# Sequence variation in a nanobody designed against an EthD domain-containing protein

The target was an EthD domain-containing protein from Actinomycetes.

Target sequence: MIKLVAVVRRKEDIGFEEFQHLWCEEHPQLVLQMPGVRRYSQNLAFEGRTRTWPLDGVAEVWFDDKRAVREAFASEAGAAATEHEKTFAGEVTWFLAEEIAYERGTEQ

Starting nanobody, numbered sequentially along the chain: EVQLVESGGGVVQPGGSLRLSCAASGFTSKYSVMYWYRQAAGIERELIASILSSGLAQYADSVKGRFTISRDNSENTMYLQMNSLRAEDTGLYYCVKSQFVRGRSPRIIFVWGQGTLVTVSS

Co-folded model of the target and the binder:
Amino acid sequence: MIKLVAVVRRKEDIGFEEFQHLWCEEHPQLVLQMPGVRRYSQNLAFEGRTRTWPLDGVAEVWFDDKRAVREAFASEAGAAATEHEKTFAGEVTWFLAEEIAYERGTEQ
Amino acid sequence: EVQLVESGGGVVQPGGSLRLSCAASGFTSKYSVMYWYRQAAGIERELIASILSSGLAQYADSVKGRFTISRDNSENTMYLQMNSLRAEDTGLYYCVKSQFVRGRSPRIIFVWGQGTLVTVSS
């Protein structure tokens, strides 16, 4: 299983609230229709008055392999997701990753 | 409080048409996704159509080419035009709207209407 990690900066002409509605409410409906998507998560940068973050969000999409990634983005659903991305993203960069996770076994 | 009220259900013969409406009231975001679900007796609810704020729509294979979803953002209203109705389209049709909730655990929640009944019978 591999992960696509996408780093997102919003368009200059939209604010944080509009970005989060487009990215967090609308975009997942398109991404989850893409064939081969096993999991989708979003990391939304905190809105802050006194701190400027270098980016607005990070998306993570899990696939079985690189072929699944190519097929997903070549599909009609993938094209729809890419087109919708233009409504909120000024810049998107991405890479394929293998996740290495570390946890302490504390739960409540 | 967001409330959704469906209307337009009824009894129709096979091959007939119906138009469902969903009126949203209360505070609503113009960027939310809206959906039509249906539920026949004894089976799970089925997502049949969804529509983004832009008007971009998606359909289940079972209704493609027969049903058309649309929305009027200025009226906070969504529609489902159902043509070439079949007996298997009989069921309770729900309007659903997504809502992003910020807080300790940000998430998408769904607001459901009470449903409008569609019966397709000879």

All structures and binding outcomes were computational estimates, and none was measured.

## Step 1: V33N

In the predictions, the V33N variant looked like a worse binder than the starting design. Val33, in the nanobody's CDR1 loop, had rested against target Glu26 and Gln29. Asparagine replaced its branched, nonpolar side chain with an amide that is costlier to bury, which may explain the decline. The variant could not be placed reliably on the target, so its contacts were unknown, and valine was retained.

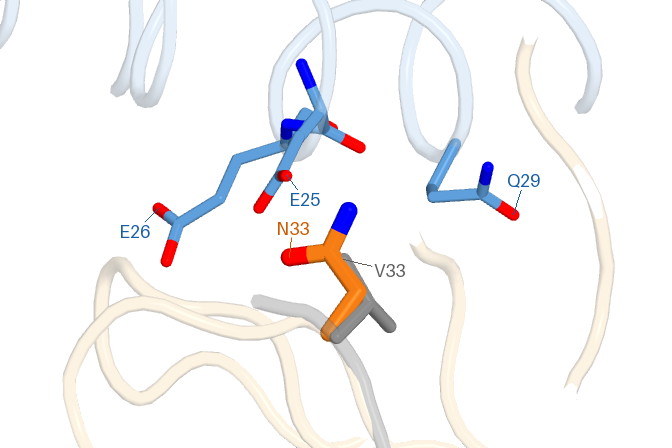
V33N laid onto the earlier design's pose, with the old side chain in gray, the new one in orange and target Glu25, Glu26 and Gln29 in blue. The close-ups each come from a single predicted structure, whose polar contacts are dashed; the description keeps to bonds found in a majority of the models.

## Step 2: S29T and F100W

In models of the complex, the S29T/F100W variant bound less favorably than the starting design. Ser29 in CDR1 had only grazed target His21, whereas Phe100 in CDR3 had lain against target Gln20, Cys24 and Glu25, with a backbone hydrogen bond to Glu25. The larger tryptophan may have fitted this surface poorly, but no dependable pose emerged and the edits' effects could not be separated. Neither was kept.

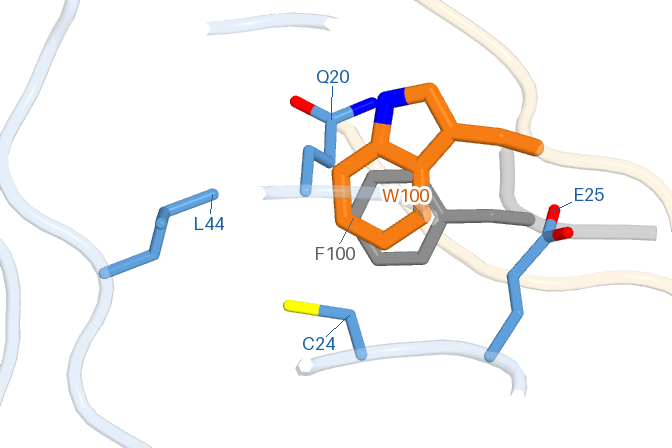
F100W with target Gln20, Cys24, Glu25 and Leu44.

## Step 3: F100H

Introducing F100H into the binder lowered its predicted affinity relative to the starting design. Histidine offered a smaller, more polar ring where phenylalanine had covered target Gln20, Cys24 and Glu25. The new binding geometry was uncertain, but the result suggested that aromaticity alone was insufficient and that this patch preferred a nonpolar ring. The binder kept Phe100.

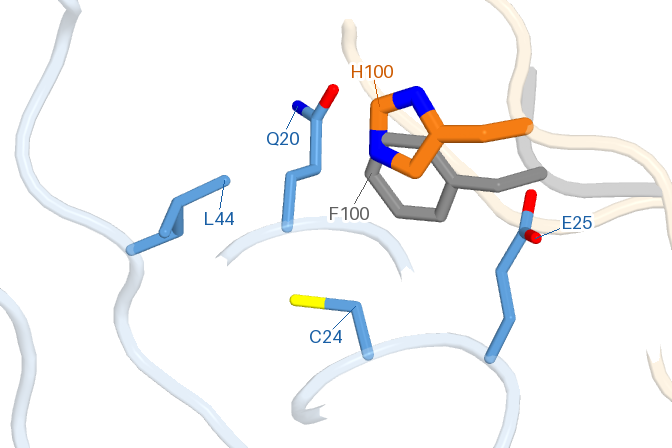
F100H with target Gln20, Cys24, Glu25 and Leu44.

## Step 4: S32G

With S32G, predicted binding improved greatly over the starting design. Ser32 in CDR1 had made only marginal contact with target Glu25 and Glu26, whereas Gly32 hydrogen-bonded to Glu26 through its backbone. Binder Gln58 also gained a hydrogen bond to target Gln29, and binder Ser98 settled against target Glu25. Removing the side chain probably gave the main chain the room or flexibility to reach the carboxylate. This variant became the best design so far.

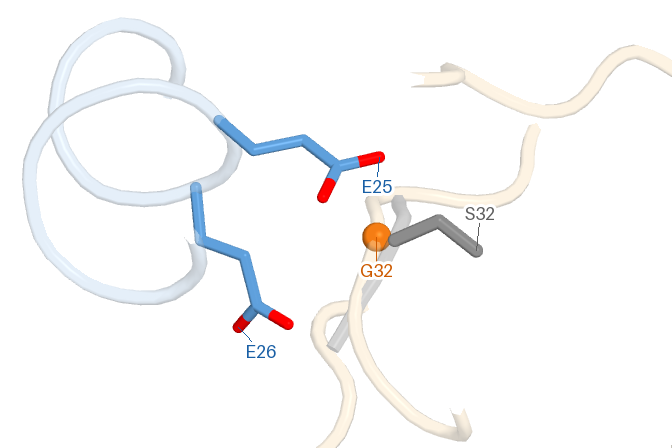
S32G with target Glu25 and Glu26.

## Step 5: K97Y

The modelled K97Y variant looked like a much worse binder than the best design so far. Lys97 in CDR3 had only brushed target Glu25, and tyrosine made no lasting contact. Hydrogen bonds from binder Ser29, Gly32 and Ser50 to target His21, Glu26 and Gln29, respectively, disappeared. Lysine may have supported the loop arrangement or supplied useful positive charge near the acidic surface, and it was retained.

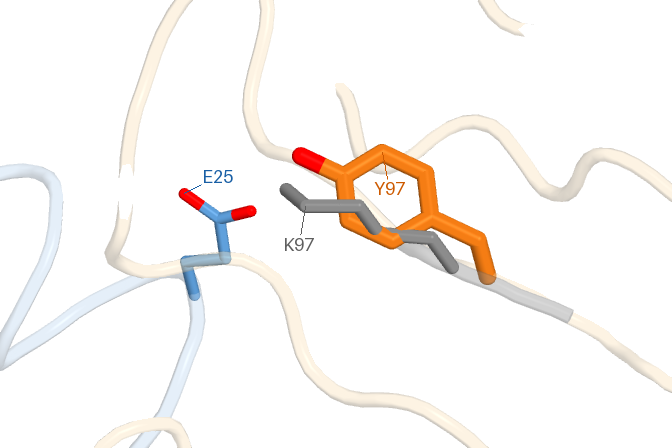
K97Y with target Glu25.

## Step 6: G32K and Q99K

In the computed complex, the G32K/Q99K variant bound far less favorably than the best design so far. Binder Gly32 and Gln99 had formed backbone hydrogen bonds to target Glu26 and Glu25, respectively, but the variant yielded no trustworthy pose. Although lysines might seem suited to these glutamates, a long side chain at position 32 could have obstructed the backbone's approach. Neither edit was tested alone, and both were dropped.

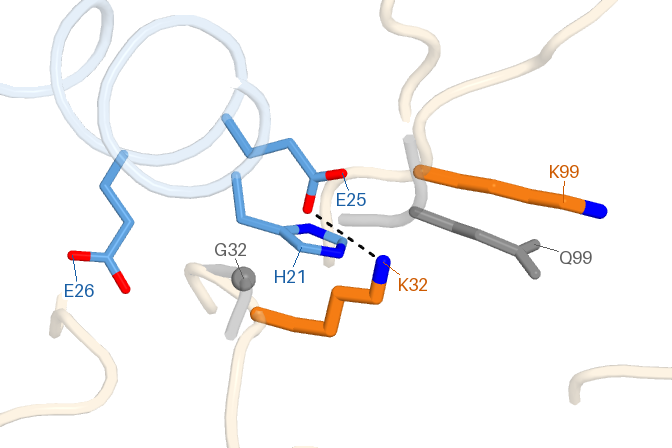
G32K and Q99K with target His21, Glu25 and Glu26.

## Step 7: L52Q and F100T

Introducing L52Q and F100T sharply lowered predicted affinity relative to the best design so far. Leu52 in CDR2 had spanned target Glu26, Gln29 and Leu30, while glutamine met Leu30 and His84. Binder Thr100 hydrogen-bonded to target Glu25 but gave up phenylalanine's packing against Gln20 and Cys24.

Binder Ser29, Leu56 and Gln58 also lost contacts, although binder Lys64 gained a salt bridge to target Glu76. The new polar interactions apparently could not replace the nonpolar packing, and the pair was discarded.

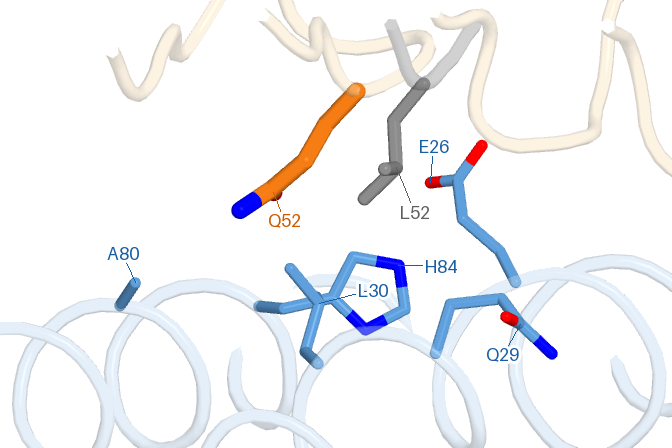
L52Q with target Glu26, Gln29, Leu30, Ala80 and His84.

## Step 8: S29D and S98D

With S29D and S98D, computed binding weakened greatly compared with the best design so far. Binder Ser29 had touched and hydrogen-bonded to target His21, and binder Ser98 had done the same with target Glu25. Asp29 instead sat near the like charge of Glu25, which Asp98 scarcely reached, while binder Leu52 and Leu56 lost packing contacts. Charge repulsion was a plausible cause, and both serines stayed.

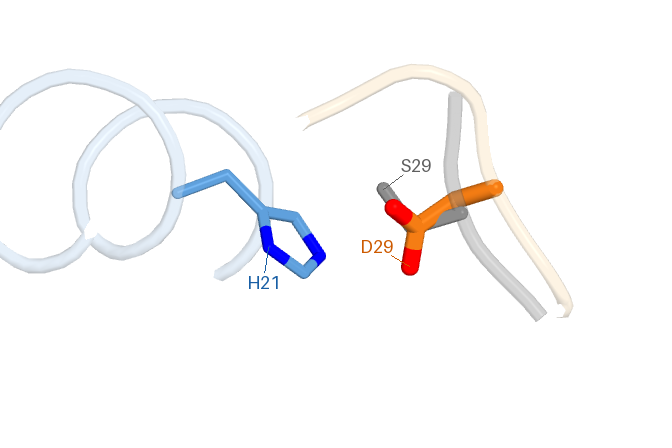
S29D with target His21.

## Step 9: R102K

In the predictions, the R102K variant looked like neither a better nor a worse binder than the best design so far. Arg102 in CDR3 had skimmed target Gln20, whereas lysine formed a salt bridge with target Glu17. Ion pairs at the edge of an interface compete with water and often add little, which may have applied here. The edit was not carried forward.

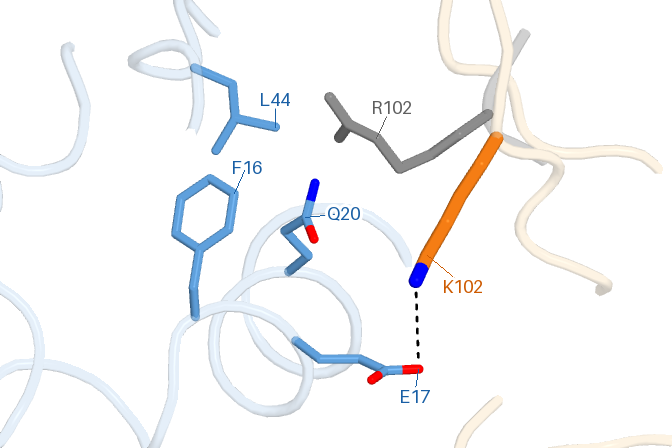
R102K with target Phe16, Glu17, Gln20 and Leu44.

## Step 10: S98D

In models of the complex, the S98D variant bound much less favorably than the best design so far. Serine's hydrogen bond and packing with target Glu25 gave way to glancing contact with Glu25 and Gln29. Binder Ser29 also released target His21, and binder Ser50 lost its hydrogen bond to target Gln29. New contacts from binder Leu56 and Lys64 to target Ala80 and Glu76, respectively, did not compensate.

S98D was thus damaging even without S29D, probably because it replaced a hydrogen-bond donor with a negative charge beside a glutamate. It was rejected.

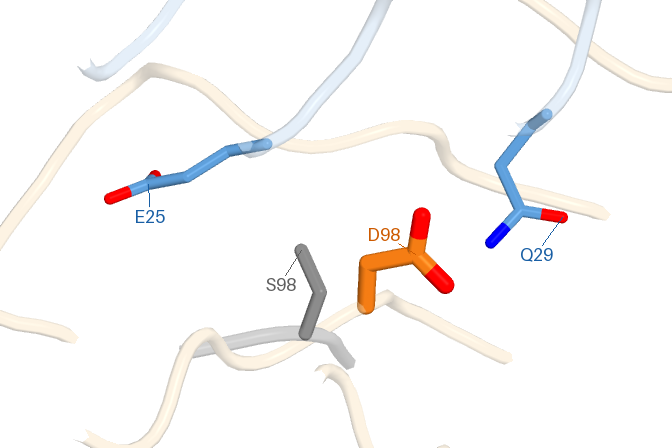
S98D with target Glu25 and Gln29.

## Step 11: V33Y

Introducing V33Y reduced the binder's expected affinity far below that of the best design so far. Valine had contacted target Glu26 and Gln29, but tyrosine kept only Gln29. In CDR2, Ser50 and Leu52 lost their interactions with target Gln29, and Ser53 lost its backbone hydrogen bond to target Glu26. The ring was probably too bulky for this site and disturbed the neighboring loop. Valine remained.

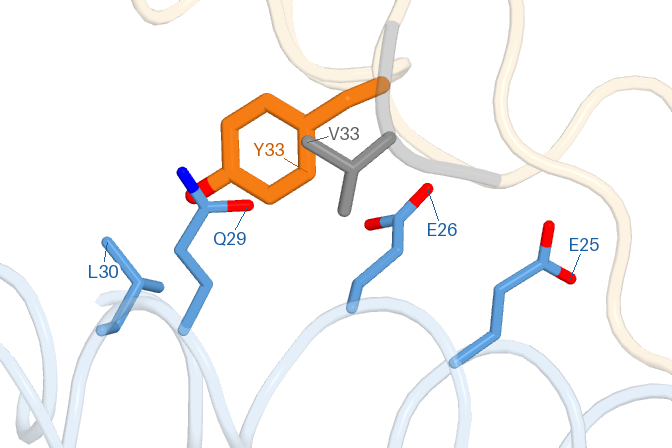
V33Y with target Glu25, Glu26, Gln29 and Leu30.

## Step 12: S50A and S98T

With S50A and S98T, predicted binding improved over the best design so far. Binder Ala50 exchanged serine's hydrogen bond to target Gln29 for packing, while binder Thr98 preserved both kinds of contact with target Glu25. Binder Phe100 gained contact with target His21 as binder Ser29 left it, and binder Leu56 parted from target Leu30.

Both edits added nonpolar character while the hydroxyl facing Glu25 survived, which may have helped, though neither could be credited individually. Both were carried forward.

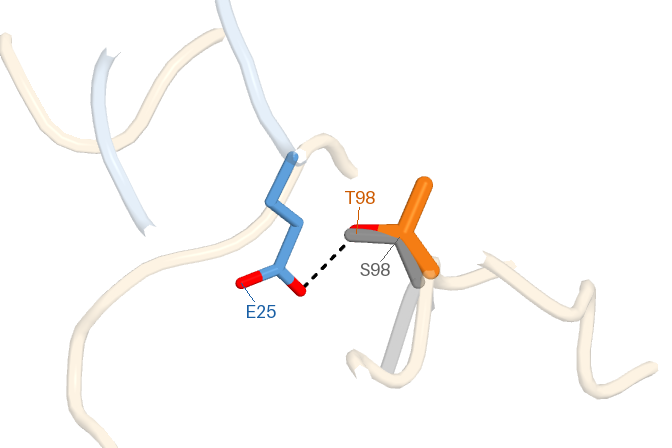
S98T with target Glu25.

## Step 13: I109V

The modelled I109V variant looked about as good a binder as the best design so far. Neither isoleucine nor valine at this CDR3 position made persistent contact with the target, so trimming the side chain presumably mattered little to the interface. Isoleucine was left in place.

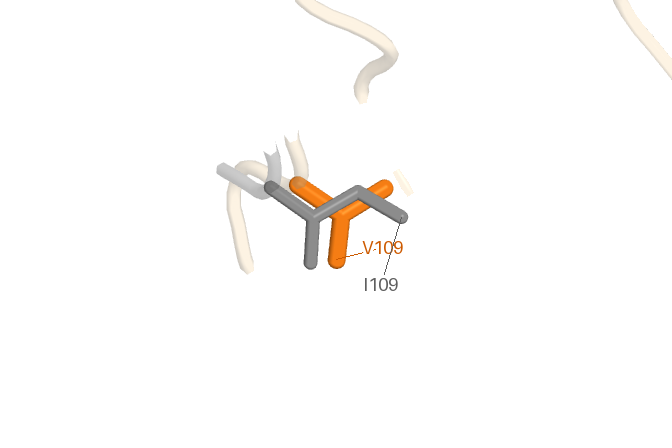
I109V, with no target residue close enough to be drawn.

## Step 14: Y31L and I108N

In the computed complex, the Y31L/I108N variant bound far less favorably than the best design so far. Tyr31 in CDR1 had covered target Glu18, His21 and Leu22 and hydrogen-bonded to Glu18, whereas leucine merely grazed His21 and Glu26. Ile108 in CDR3 had leaned on target Cys24 and Glu25, while asparagine instead hydrogen-bonded to the Cys24 backbone.

Binder Thr98, Phe100 and Arg102 lost packing contacts as well. Poorer surface coverage by either loop could have been responsible, and neither edit was kept.

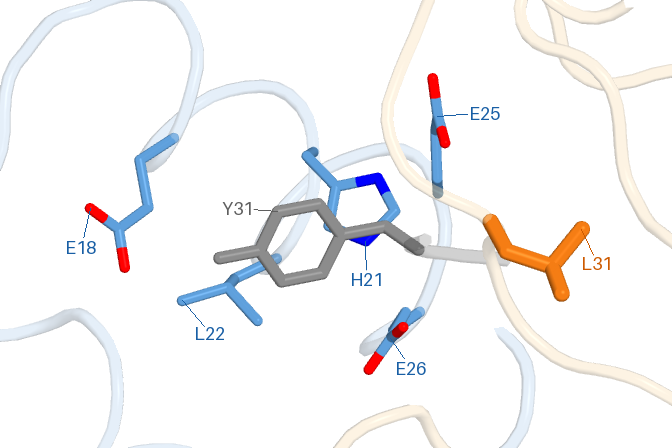
Y31L with target Glu18, His21, Leu22, Glu25 and Glu26.

## Step 15: V33G

Introducing V33G greatly lowered predicted affinity relative to the best design so far. Glycine hardly reached target Glu26 and Gln29, against which valine had packed. Binder Ala50 also lost target Gln29, although binder Leu56 regained target Leu30. Taken with the asparagine and tyrosine variants, this suggested that position 33 needed a compact nonpolar side chain that filled the space without crowding it. Valine was again retained.

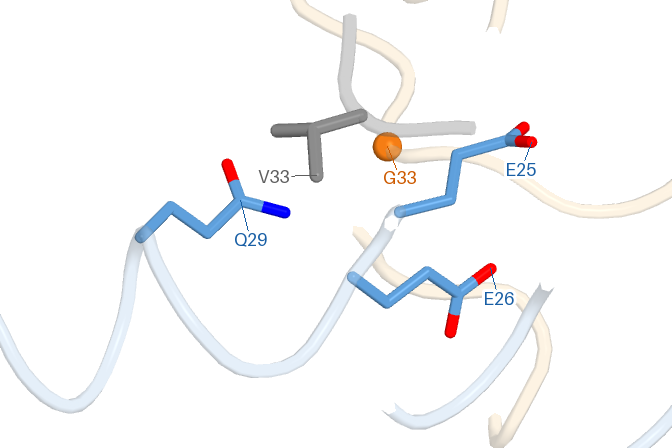
V33G with target Glu25, Glu26 and Gln29.

## Step 16: L52F

With L52F, computed binding improved over the best design so far. Leucine had contacted target Glu26, Gln29, Leu30 and His84, and phenylalanine kept all but His84. Binder Ser29 and Leu56 returned to target His21 and Leu30, respectively, and binder Gln58 moved its hydrogen bond from target Gln29 to Gln33. Binder Tyr35 and Ala50 ceased to pack against Gln29.

The broad ring may have covered the helix more closely, although the mixed contact changes did not by themselves explain the gain. The edit was adopted.

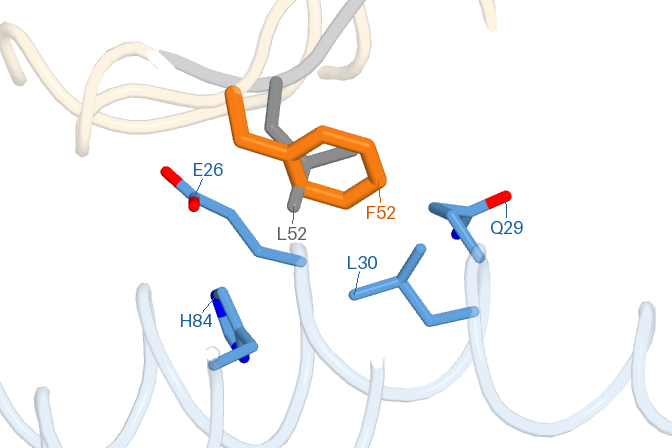
L52F with target Glu26, Gln29, Leu30 and His84.

## Step 17: F52Y

In the predictions, the F52Y variant looked neither better nor worse than the best design so far. Tyrosine preserved the packing against target Glu26, Gln29 and Leu30 and added His84. Binder Leu56 reached target Ala80, and binder Arg102 hydrogen-bonded to target His21. The extra contacts brought no evident benefit, suggesting that the ring mattered and the hydroxyl was simply tolerated. Phenylalanine stayed.

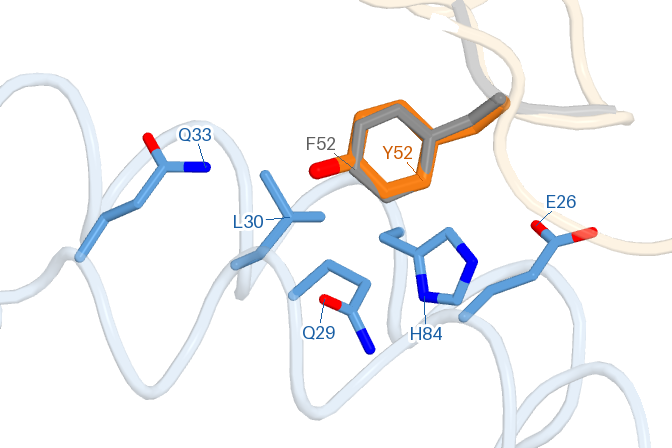
F52Y with target Glu26, Gln29, Leu30, Gln33 and His84.

## Step 18: Y31L and G32R

In models of the complex, the Y31L/G32R variant bound much less favorably than the best design so far. Binder Leu31 lost tyrosine's hold on target Glu18, His21 and Leu22, and binder Arg32 lay against His21 without glycine's backbone bond to target Glu26.

The nanobody shifted on the target: its Ser29, Val33 and Leu56 lost contacts, while its Tyr35 and Ile108 gained some. Losing the aromatic anchor, crowding position 32, or both could have displaced CDR1. The edits were discarded.

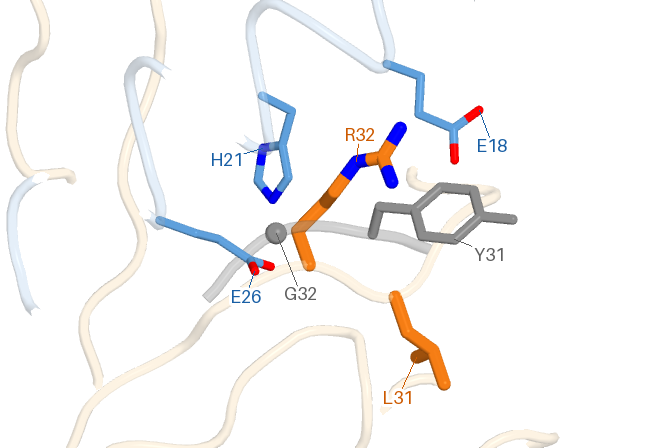
Y31L and G32R, with the old binder laid onto the new pose, beside target Glu18, His21 and Glu26.

## The final design and the target's preferences

The best design overall came from step 16. It carried S32G, S50A, L52F and S98T, had a confidently modelled interface and was predicted to bind far better than the starting design.

Final sequence: EVQLVESGGGVVQPGGSLRLSCAASGFTSKYGVMYWYRQAAGIERELIAAIFSSGLAQYADSVKGRFTISRDNSENTMYLQMNSLRAEDTGLYYCVKTQFVRGRSPRIIFVWGQGTLVTVSS

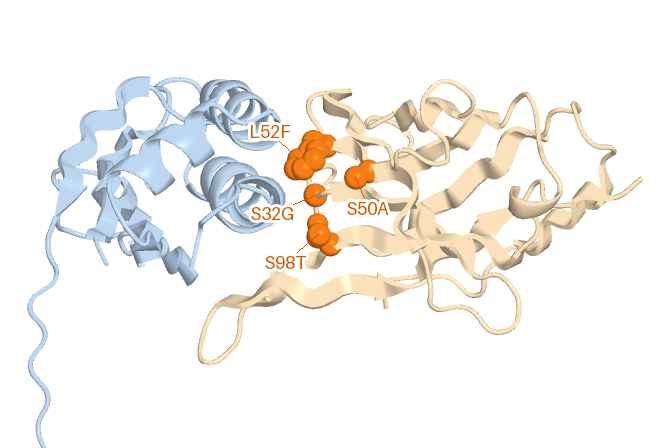
The whole final complex, with the target in pale blue, the binder in pale orange and the side chains that differ from the start as orange spheres.

The predictions favored a binder that covered the target's helical surface with nonpolar side chains and offered neutral hydrogen-bond donors to its glutamates. In CDR1, this meant Tyr31 over target Glu18, His21 and Leu22, glycine at position 32 with its backbone bonded to target Glu26, and a compact Val33 against target Glu26 and Gln29. In CDR2, phenylalanine or tyrosine at position 52 best suited target Glu26, Gln29 and Leu30. In CDR3, the preference was for a small hydroxyl-bearing residue at position 98 facing target Glu25, Phe100 over target Gln20, Cys24 and Glu25, and lysine rather than tyrosine at position 97. Binder Tyr35, Ser53, Leu56, Gln58 and Ile108 also lined the interface but were never varied alone.

The predictions disfavored aspartate at binder position 98, histidine at 100, and polar, bulky or absent side chains at 33. Variants with leucine at 31 or a long basic residue at 32 also fared poorly, though only in paired edits. Conservative changes at 102 and 109 made little difference, and an added salt bridge was no assurance of better predicted binding.